User: The target is PTS sugar transporter subunit IIA from Spirochaetales.

Target sequence: MLLHEVYRPEFIKVGLEADDKDEAFEEMIDLFCQATRCNARDEILAAVQDREAKMSTGIKKGIAIPHGKTNAVDNVYGILGISKKGVDYDALDGEPVYLLFMMLAPAKDTEKHLRLLKRLAELLDNPQFYTDMLAQNDAQSAYGVIKKYEDILITLD

Starting minibinder sequence: SKNEEKKEILELIIEIGKEVKKEAKKFPDDDDDDDKAEILFFLLIRYLLNGEPKKKDVKHIILEILFDAFFKYIKSD

The two are predicted to dock like this:
Amino acid sequence: MLLHEVYRPEFIKVGLEADDKDEAFEEMIDLFCQATRCNARDEILAAVQDREAKMSTGIKKGIAIPHGKTNAVDNVYGILGISKKGVDYDALDGEPVYLLFMMLAPAKDTEKHLRLLKRLAELLDNPQFYTDMLAQNDAQSAYGVIKKYEDILITLD
Amino acid sequence: SKNEEKKEILELIIEIGKEVKKEAKKFPDDDDDDDKAEILFFLLIRYLLNGEPKKKDVKHIILEILFDAFFKYIKSD
């Protein structure tokens, strides 16, 4: 399973309006629930918030990977949020987060979730990926950047 | 040399292990094993992404080793 198969254009929002991480979770989960017609918004939100409360998912300067384990979904889903103004994430460095890769997974898919997290970390290790992602102005172009950089990694494998 | 590369990888694993142990003290012992494994894996990735290793290919090797080790650990329990 590839990142560009999980982070689909309909689950990407460029220009998050949220000011803090809880607002960002709500905004991104609302996007997902609207796109999938999912009725379990509050269950999904709680799963992401419960995970965040254990340990912040700020992974690198300007980047977070909020995620939740919930059987409200039947497979792994990715939701991408890009904030131009920054989200107050209470990250370790005290800096805003601009790039949020949210991941939702059912309990049965722990291995799949970890493999996707590893792949995402490989992309995020490249600072050009971060720069290019922040330059995008719509969901389709942001999706194109994910696919471009993932295709490069697959070729190098 | 391959011996120098091995030494660098082992030193990075030791440093990562120290940081993971320090952060793991913050979690209750009664957490689900899959949740503990995910949090430990996230800490390792965060450490690798925010560390300053001199060689980028060493980061990739460490990530592969840690991923395989965590998967074997989860499946063995």

Expert: All structures and binding effects here are predicted; none is measured.

User: After changing the binder's phenylalanine 27 to tyrosine and leucine 49 to threonine, does predicted binding go down?

Expert: Yes, it goes down, so the starting design remains the parent sequence. The binder's loop residue Phe27 rests on target Lys54 and Met55, while Leu49, in helix 2, meets target Ile59, Ala121, Leu124 and Asp125. Small, polar threonine may suit that mostly hydrophobic patch poorly, but the variant cannot be placed reliably on the target, so the cause is uncertain.

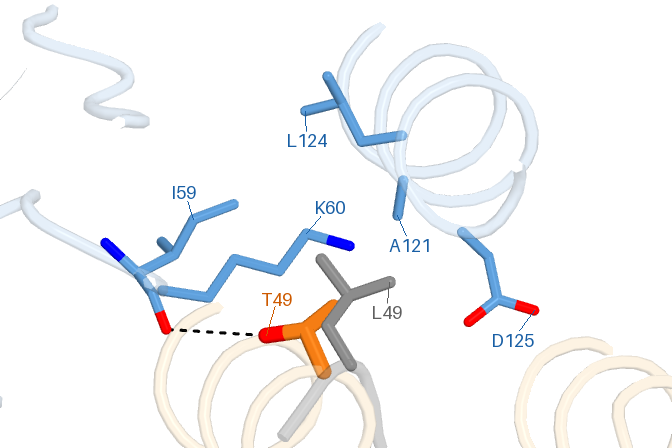
Leucine 49 to threonine, with the old side chain gray, the new one orange, and target residues including Ile59, Ala121 and Leu124 blue. Here and below, any dashes link polar atoms that lie close in one sampled model; some don't hold up in repeat predictions, and the text doesn't count them.

User: If leucine 63 to phenylalanine and phenylalanine 67 to leucine were the only differences from the parent sequence, would predicted binding remain the same?

Expert: Yes, about the same, and neither is kept. In binder helix 3, Phe63 adds target Glu122 to the existing Lys118 contact, while Leu67 retains Lys118 but gives up Leu114 and Arg115. Binder Leu49 also leaves target Leu124. Gains and losses may cancel.

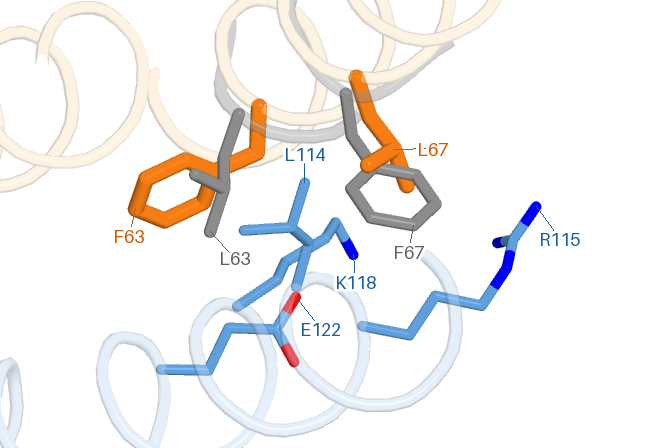
Leucine 63 to phenylalanine and phenylalanine 67 to leucine, with target Leu114, Arg115, Lys118 and Glu122.

User: Is the variant with histidine 60 to methionine and phenylalanine 71 to leucine a stronger predicted binder?

Expert: Yes, stronger, and it becomes the parent sequence. In helix 3, Met60 trades histidine's hydrogen bond to target Glu122 for packing against Glu122 and Asp125. Leu71 touches target Glu111, as phenylalanine does. Flexible methionine may fit well along the acidic side chains' carbon stems, though either substitution could be responsible.

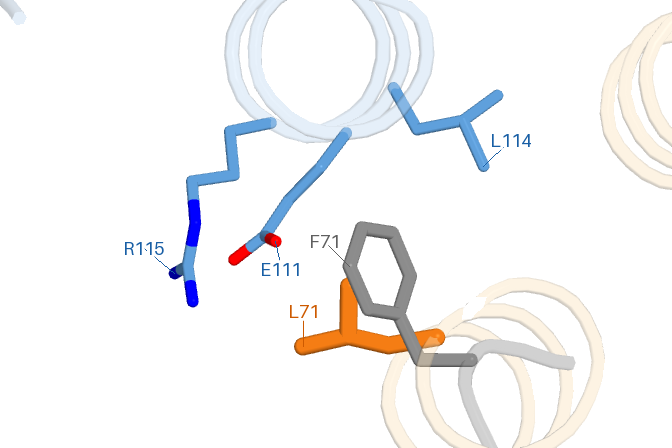
Phenylalanine 71 to leucine, with target Glu111, Leu114 and Arg115.

User: Are phenylalanine 27 to leucine and lysine 56 to arginine predicted to be favourable?

Expert: Yes, favourable, and both are carried forward. Binder Phe27 only grazes target Lys54 in this parent, and Leu27 has no lasting contact. In helix 3, Lys56 hardly reaches target Asp125, whereas Arg56 forms a salt bridge with it and hydrogen-bonds to the Glu122 backbone. Arginine's longer reach and broad charged tip plausibly explain the gain, although the two substitutions are not separated.

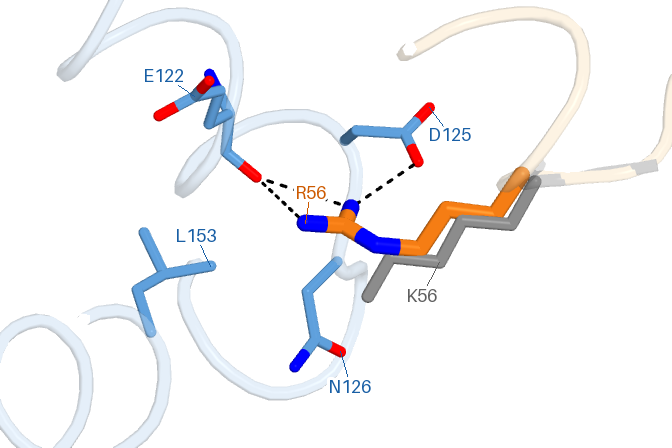
Lysine 56 to arginine, with target Glu122, Asp125 and Asn126.

User: Is predicted binding better after phenylalanine 41 to leucine and isoleucine 45 to leucine, or not?

Expert: It is worse, and both are dropped. In helix 2, Phe41 lies against target Leu117 and Lys118, but Leu41 reaches only Leu114. Leu45 keeps target Leu117 and Ala121 yet loses isoleucine's contact with Ile59. All these binder side chains are hydrophobic, which suggests that size and branching matter here.

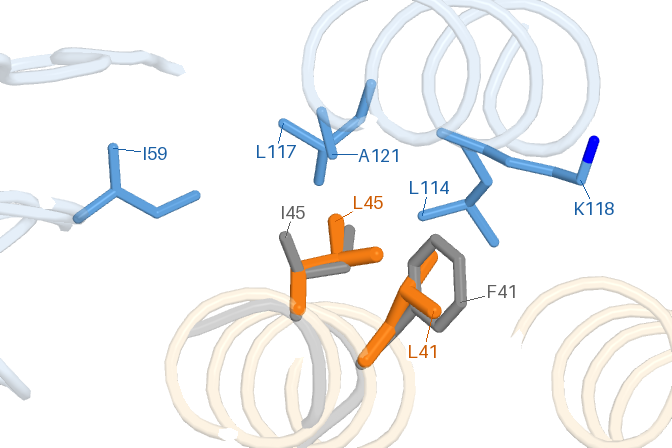
Phenylalanine 41 to leucine and isoleucine 45 to leucine, with target Ile59, Leu114, Leu117, Lys118 and Ala121.

User: Does lysine 72 to glutamine lower predicted binding?

Expert: No, it stays level, and the parent sequence stands. Neither side chain at this helix 3 position settles against the target, so the lost charge probably matters little.

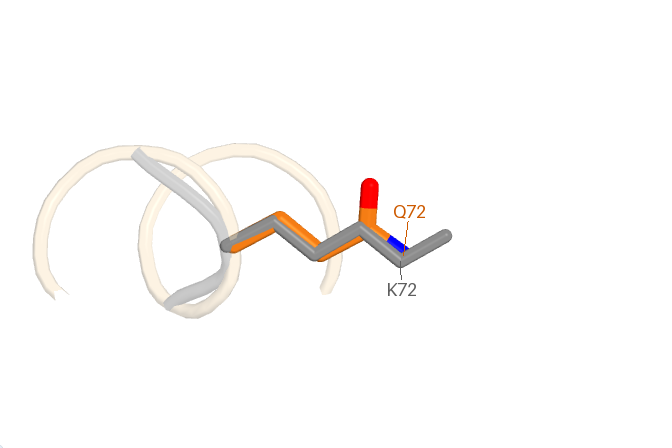
Lysine 72 to glutamine, with no target residue near enough to draw.

User: With aspartate 57 to lysine alone, would predicted binding remain the same?

Expert: Yes, roughly, and it is not adopted. This reverses a charge in helix 3, but neither residue engages the target consistently. A new contact between binder Glu38 and target His113 brings no evident benefit.

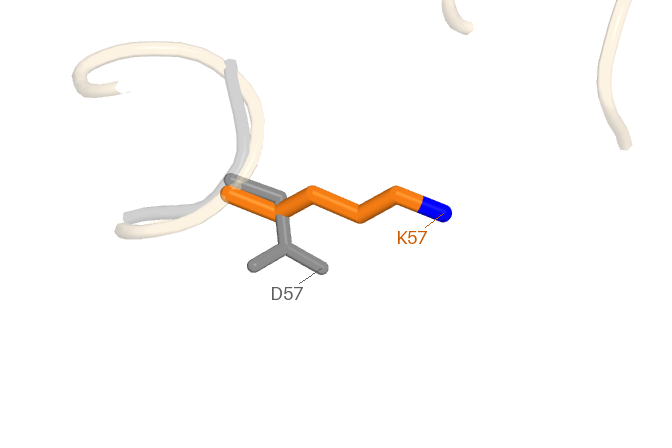
Aspartate 57 to lysine, with no target residue within drawing range.

User: Is the variant with aspartate 35 to glutamine and isoleucine 39 to leucine expected to bind more strongly?

Expert: No, it is equivalent and is set aside. In helix 2, neutral Gln35 gives up the salt bridge to target Lys69 and leans on Lys54. Leu39 keeps target Arg51 and Met55 but loses Lys54. Binder Asp34 gains a hydrogen bond to target Thr110, perhaps offsetting these losses.

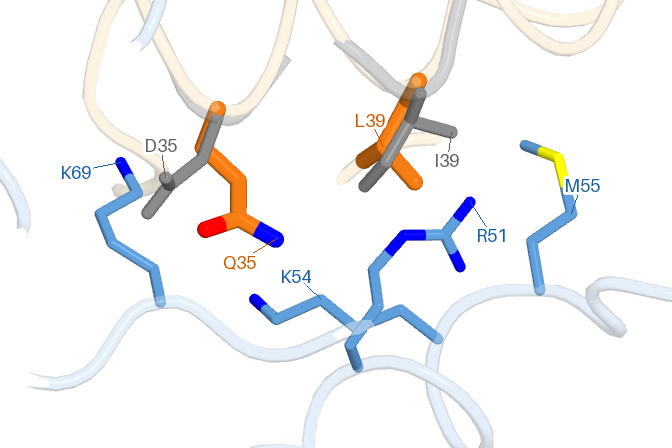
Aspartate 35 to glutamine and isoleucine 39 to leucine, with target Arg51, Lys54, Met55 and Lys69.

User: Do the predictions favour aspartate 31 to glutamine with arginine 46 to isoleucine?

Expert: The pair is neutral, so neither is retained. In the binder's loop, Gln31 loses aspartate's salt bridge to target Lys54. In helix 2, Ile46 still packs against target Ile59 but cannot make arginine's hydrogen bond to the Ser56 backbone. Both polar links appear dispensable, possibly because water competes for them.

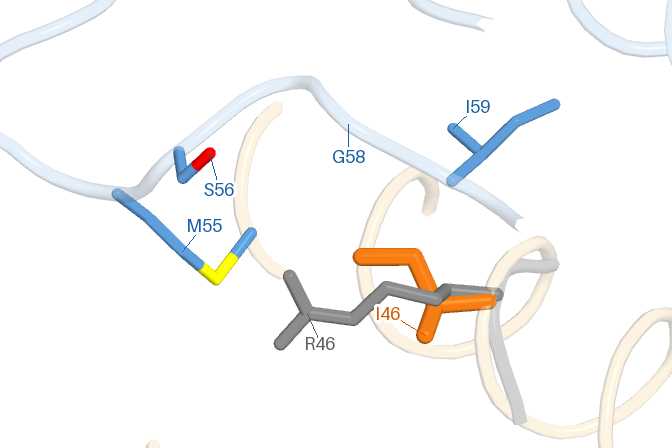
Arginine 46 to isoleucine, with target Met55, Ser56, Gly58 and Ile59.

User: Is predicted binding better with phenylalanine 67 to leucine by itself?

Expert: Not better; it is essentially unchanged, and Phe67 stays. Leucine covers the same target residues, Leu114, Arg115 and Lys118, so a ring seems unnecessary. Binder Leu63 newly reaches target Ala121, and binder Leu71 reaches Leu114 and Arg115, without a clear gain.

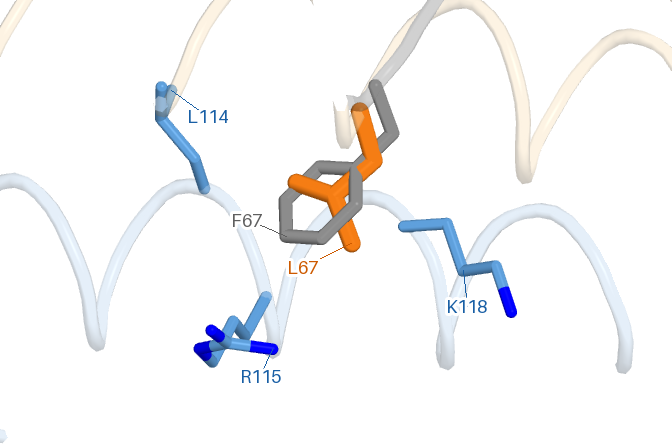
Phenylalanine 67 to leucine, with target Leu114, Arg115 and Lys118.

User: Does predicted binding fall after aspartate 31 to glycine?

Expert: No, it holds level, and the parent sequence is unchanged. Glycine removes the loop side chain and its salt bridge to target Lys54. With no other substitution involved, this is better evidence that the bridge contributes little.

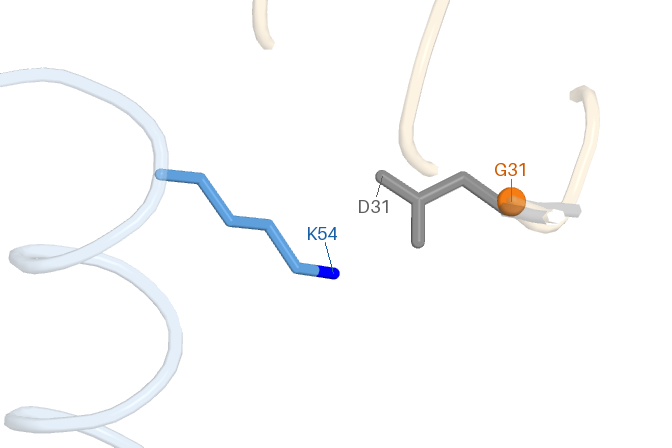
Aspartate 31 to glycine, with target Lys54.

User: If aspartate 31 to tyrosine and glutamate 38 to aspartate were the only differences, would predicted binding stay the same?

Expert: No, it would increase, and this becomes the parent sequence. Tyr31 replaces the salt bridge to target Lys54 with packing. In helix 2, the shorter Asp38 leaves target Leu114, keeps the salt bridge to Arg51 and hydrogen bond to His67, and adds a hydrogen bond to His113. Binder Asp34 also bonds to target Thr110. The shorter acid may fit this polar cluster better, but the ring could contribute too.

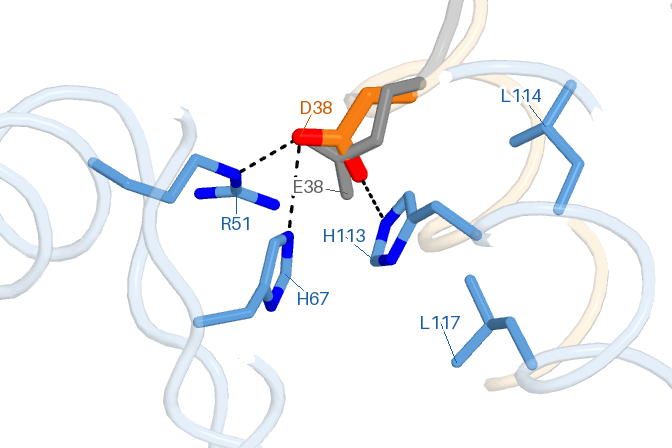
Glutamate 38 to aspartate, with target Arg51, His67, His113 and Leu114.

User: Is the variant with leucine 43 to phenylalanine and phenylalanine 67 to isoleucine a stronger predicted binder?

Expert: No, weaker, so it is discarded. In helix 2, Leu43 packs against target Met55, which the bulkier Phe43 only brushes. Ile67 keeps target Leu114, Arg115 and Lys118. The hydrogen bonds from binder Asp34 to target Thr110 and binder Asp38 to target His113 disappear, suggesting that one or both substitutions shift the binder's seating.

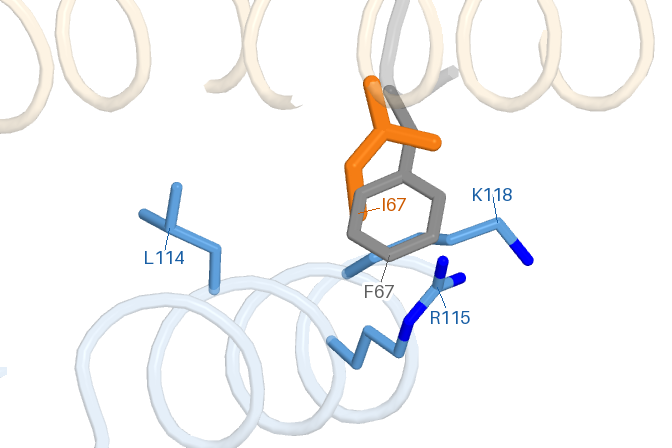
Phenylalanine 67 to isoleucine, with target Leu114, Arg115 and Lys118.

User: On the present parent sequence, is phenylalanine 67 to leucine predicted to be favourable?

Expert: Yes, favourable, and it is carried forward. Leu67 retains target Leu114, Arg115 and Lys118, while binder Leu63 gains target Ala121 and binder Leu71 gains Leu114 and Arg115. The same gains accompany the neutral result before Tyr31 and Asp38 are present, so contacts alone do not explain the difference. The effect seems to depend on the surrounding sequence.

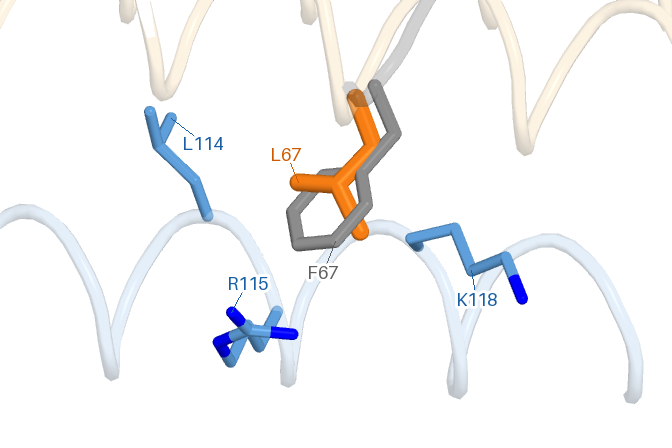
Phenylalanine 67 to leucine, beside target Leu114, Arg115 and Lys118.

User: Is predicted binding better after aspartate 38 to glutamate and isoleucine 45 to leucine, or not?

Expert: It is worse, and the parent sequence stands. Glu38 regains target Leu114 but loses the hydrogen bond to His113. Leu45 again misses target Ile59, and binder Phe42 loses target Leu117. Both the polar and hydrophobic fit may suffer.

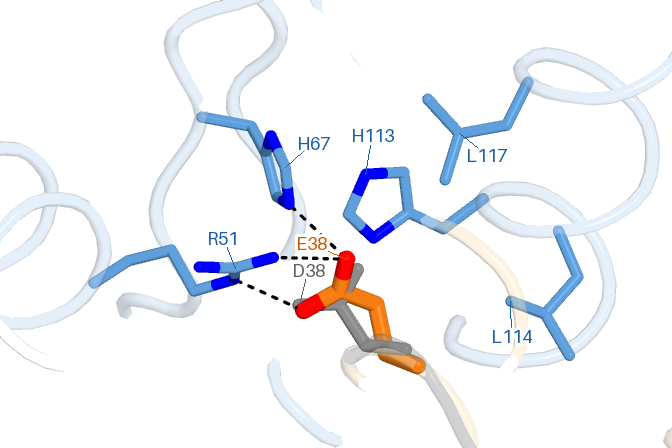
Aspartate 38 to glutamate, with target Arg51, His67, His113 and Leu114.

User: Does leucine 63 to phenylalanine reduce predicted binding?

Expert: No, it stays about level, and Leu63 remains. The ring keeps target Lys118 and Ala121 and adds Glu122, but binder Asp38 loses its bond to target His113 and binder Ile45 loses target Ile59. The extra bulk may simply redistribute contacts.

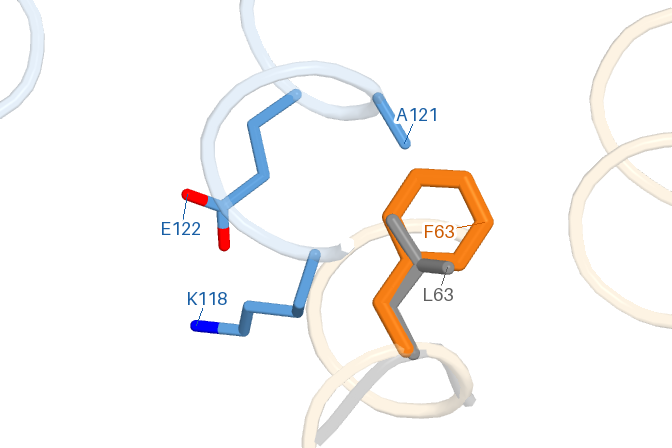
Leucine 63 to phenylalanine, with target Lys118, Ala121 and Glu122.

User: With aspartate 38 to glutamate and isoleucine 39 to leucine, would predicted binding remain the same?

Expert: No, it would decrease, so neither is kept. Glu38 touches target His113 without hydrogen-bonding to it. Leu39 adds target Arg51 to Lys54 and Met55, while binder Phe42 loses target Met55 and Gly58. Both variants restoring Glu38 fare worse, which points toward aspartate, although neither isolates it.

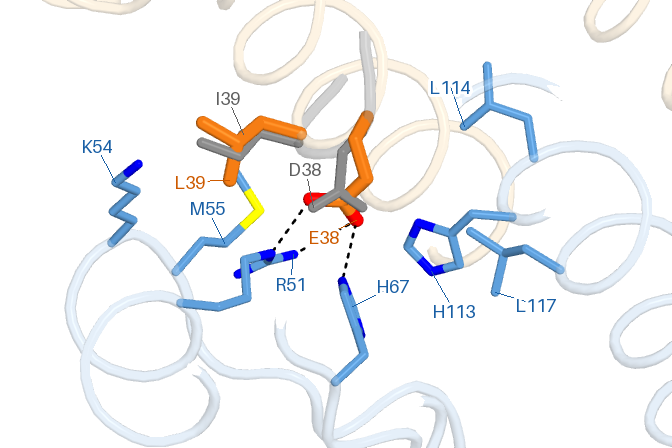
Aspartate 38 to glutamate and isoleucine 39 to leucine, with target Arg51, Lys54, Met55, His67 and His113.

User: Is the variant with leucine 10 to valine and aspartate 35 to glutamine a stronger predicted binder?

Expert: No, equivalent, and it is not adopted. Position 10, in helix 1, makes no stable target contact with either side chain. Gln35 forfeits salt bridges to target Lys54 and Lys69, and binder Asp38 loses its bond to target His113. These losses have no evident cost, so that hydrogen bond alone is unlikely to explain any preference for Asp38.

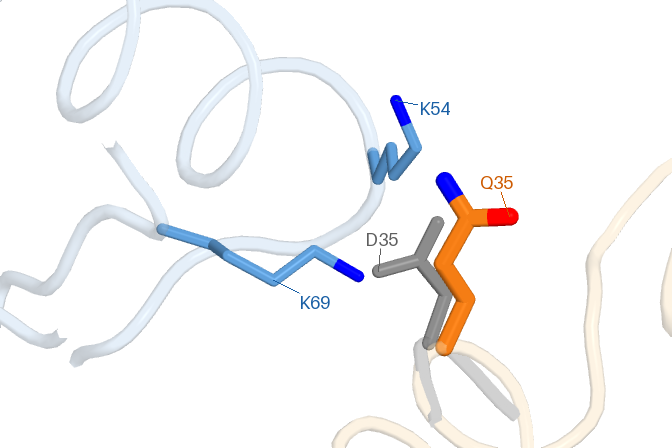
Aspartate 35 to glutamine, with target Lys54 and Lys69.

User: Which design is best overall, and what does this target want?

Expert: The best is the current parent sequence, carrying Leu27, Tyr31, Asp38, Arg56, Met60, Leu67 and Leu71. It is predicted to bind far better than the starting design, with a confidently modelled interface.

Final sequence: SKNEEKKEILELIIEIGKEVKKEAKKLPDDYDDDDKADILFFLLIRYLLNGEPKKRDVKMIILEILLDAFLKYIKSD

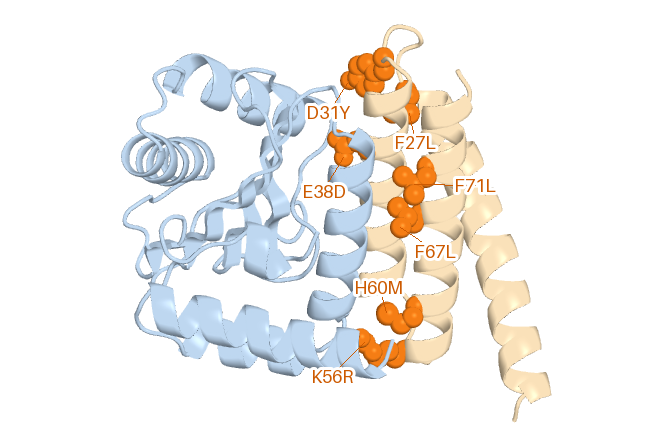
The final complex, with the target pale blue, the binder pale orange and the substituted side chains as orange spheres.

The predictions favour well-fitted hydrophobic side chains on binder helix 2: Phe41, Phe42, Leu43 and Ile45, against target Met55, Ile59, Leu114, Leu117 and Ala121. Phe42 contacts the target most broadly, though it is never varied. On helix 3, they favour Met60 against target Glu122 and Asp125, and leucines at 67 and 71 along target Leu114 and Arg115.

Among polar contacts, they favour a short acid at binder position 38, facing target Arg51, His67 and His113, and arginine at 56, facing target Asp125. These gains come paired with Tyr31 and Leu27 respectively. The salt bridges from binder positions 31 and 35 appear optional, and substitutions at 10, 57 and 72 make little difference.

The predictions disfavour variants with binder Thr49 plus Tyr27, Phe43 plus Ile67, Leu45 plus Leu41, or a restored Glu38 plus Leu39 or Leu45. Each is tested only as a pair, but together they argue against disturbing the fit of helix 2, even with chemically similar side chains.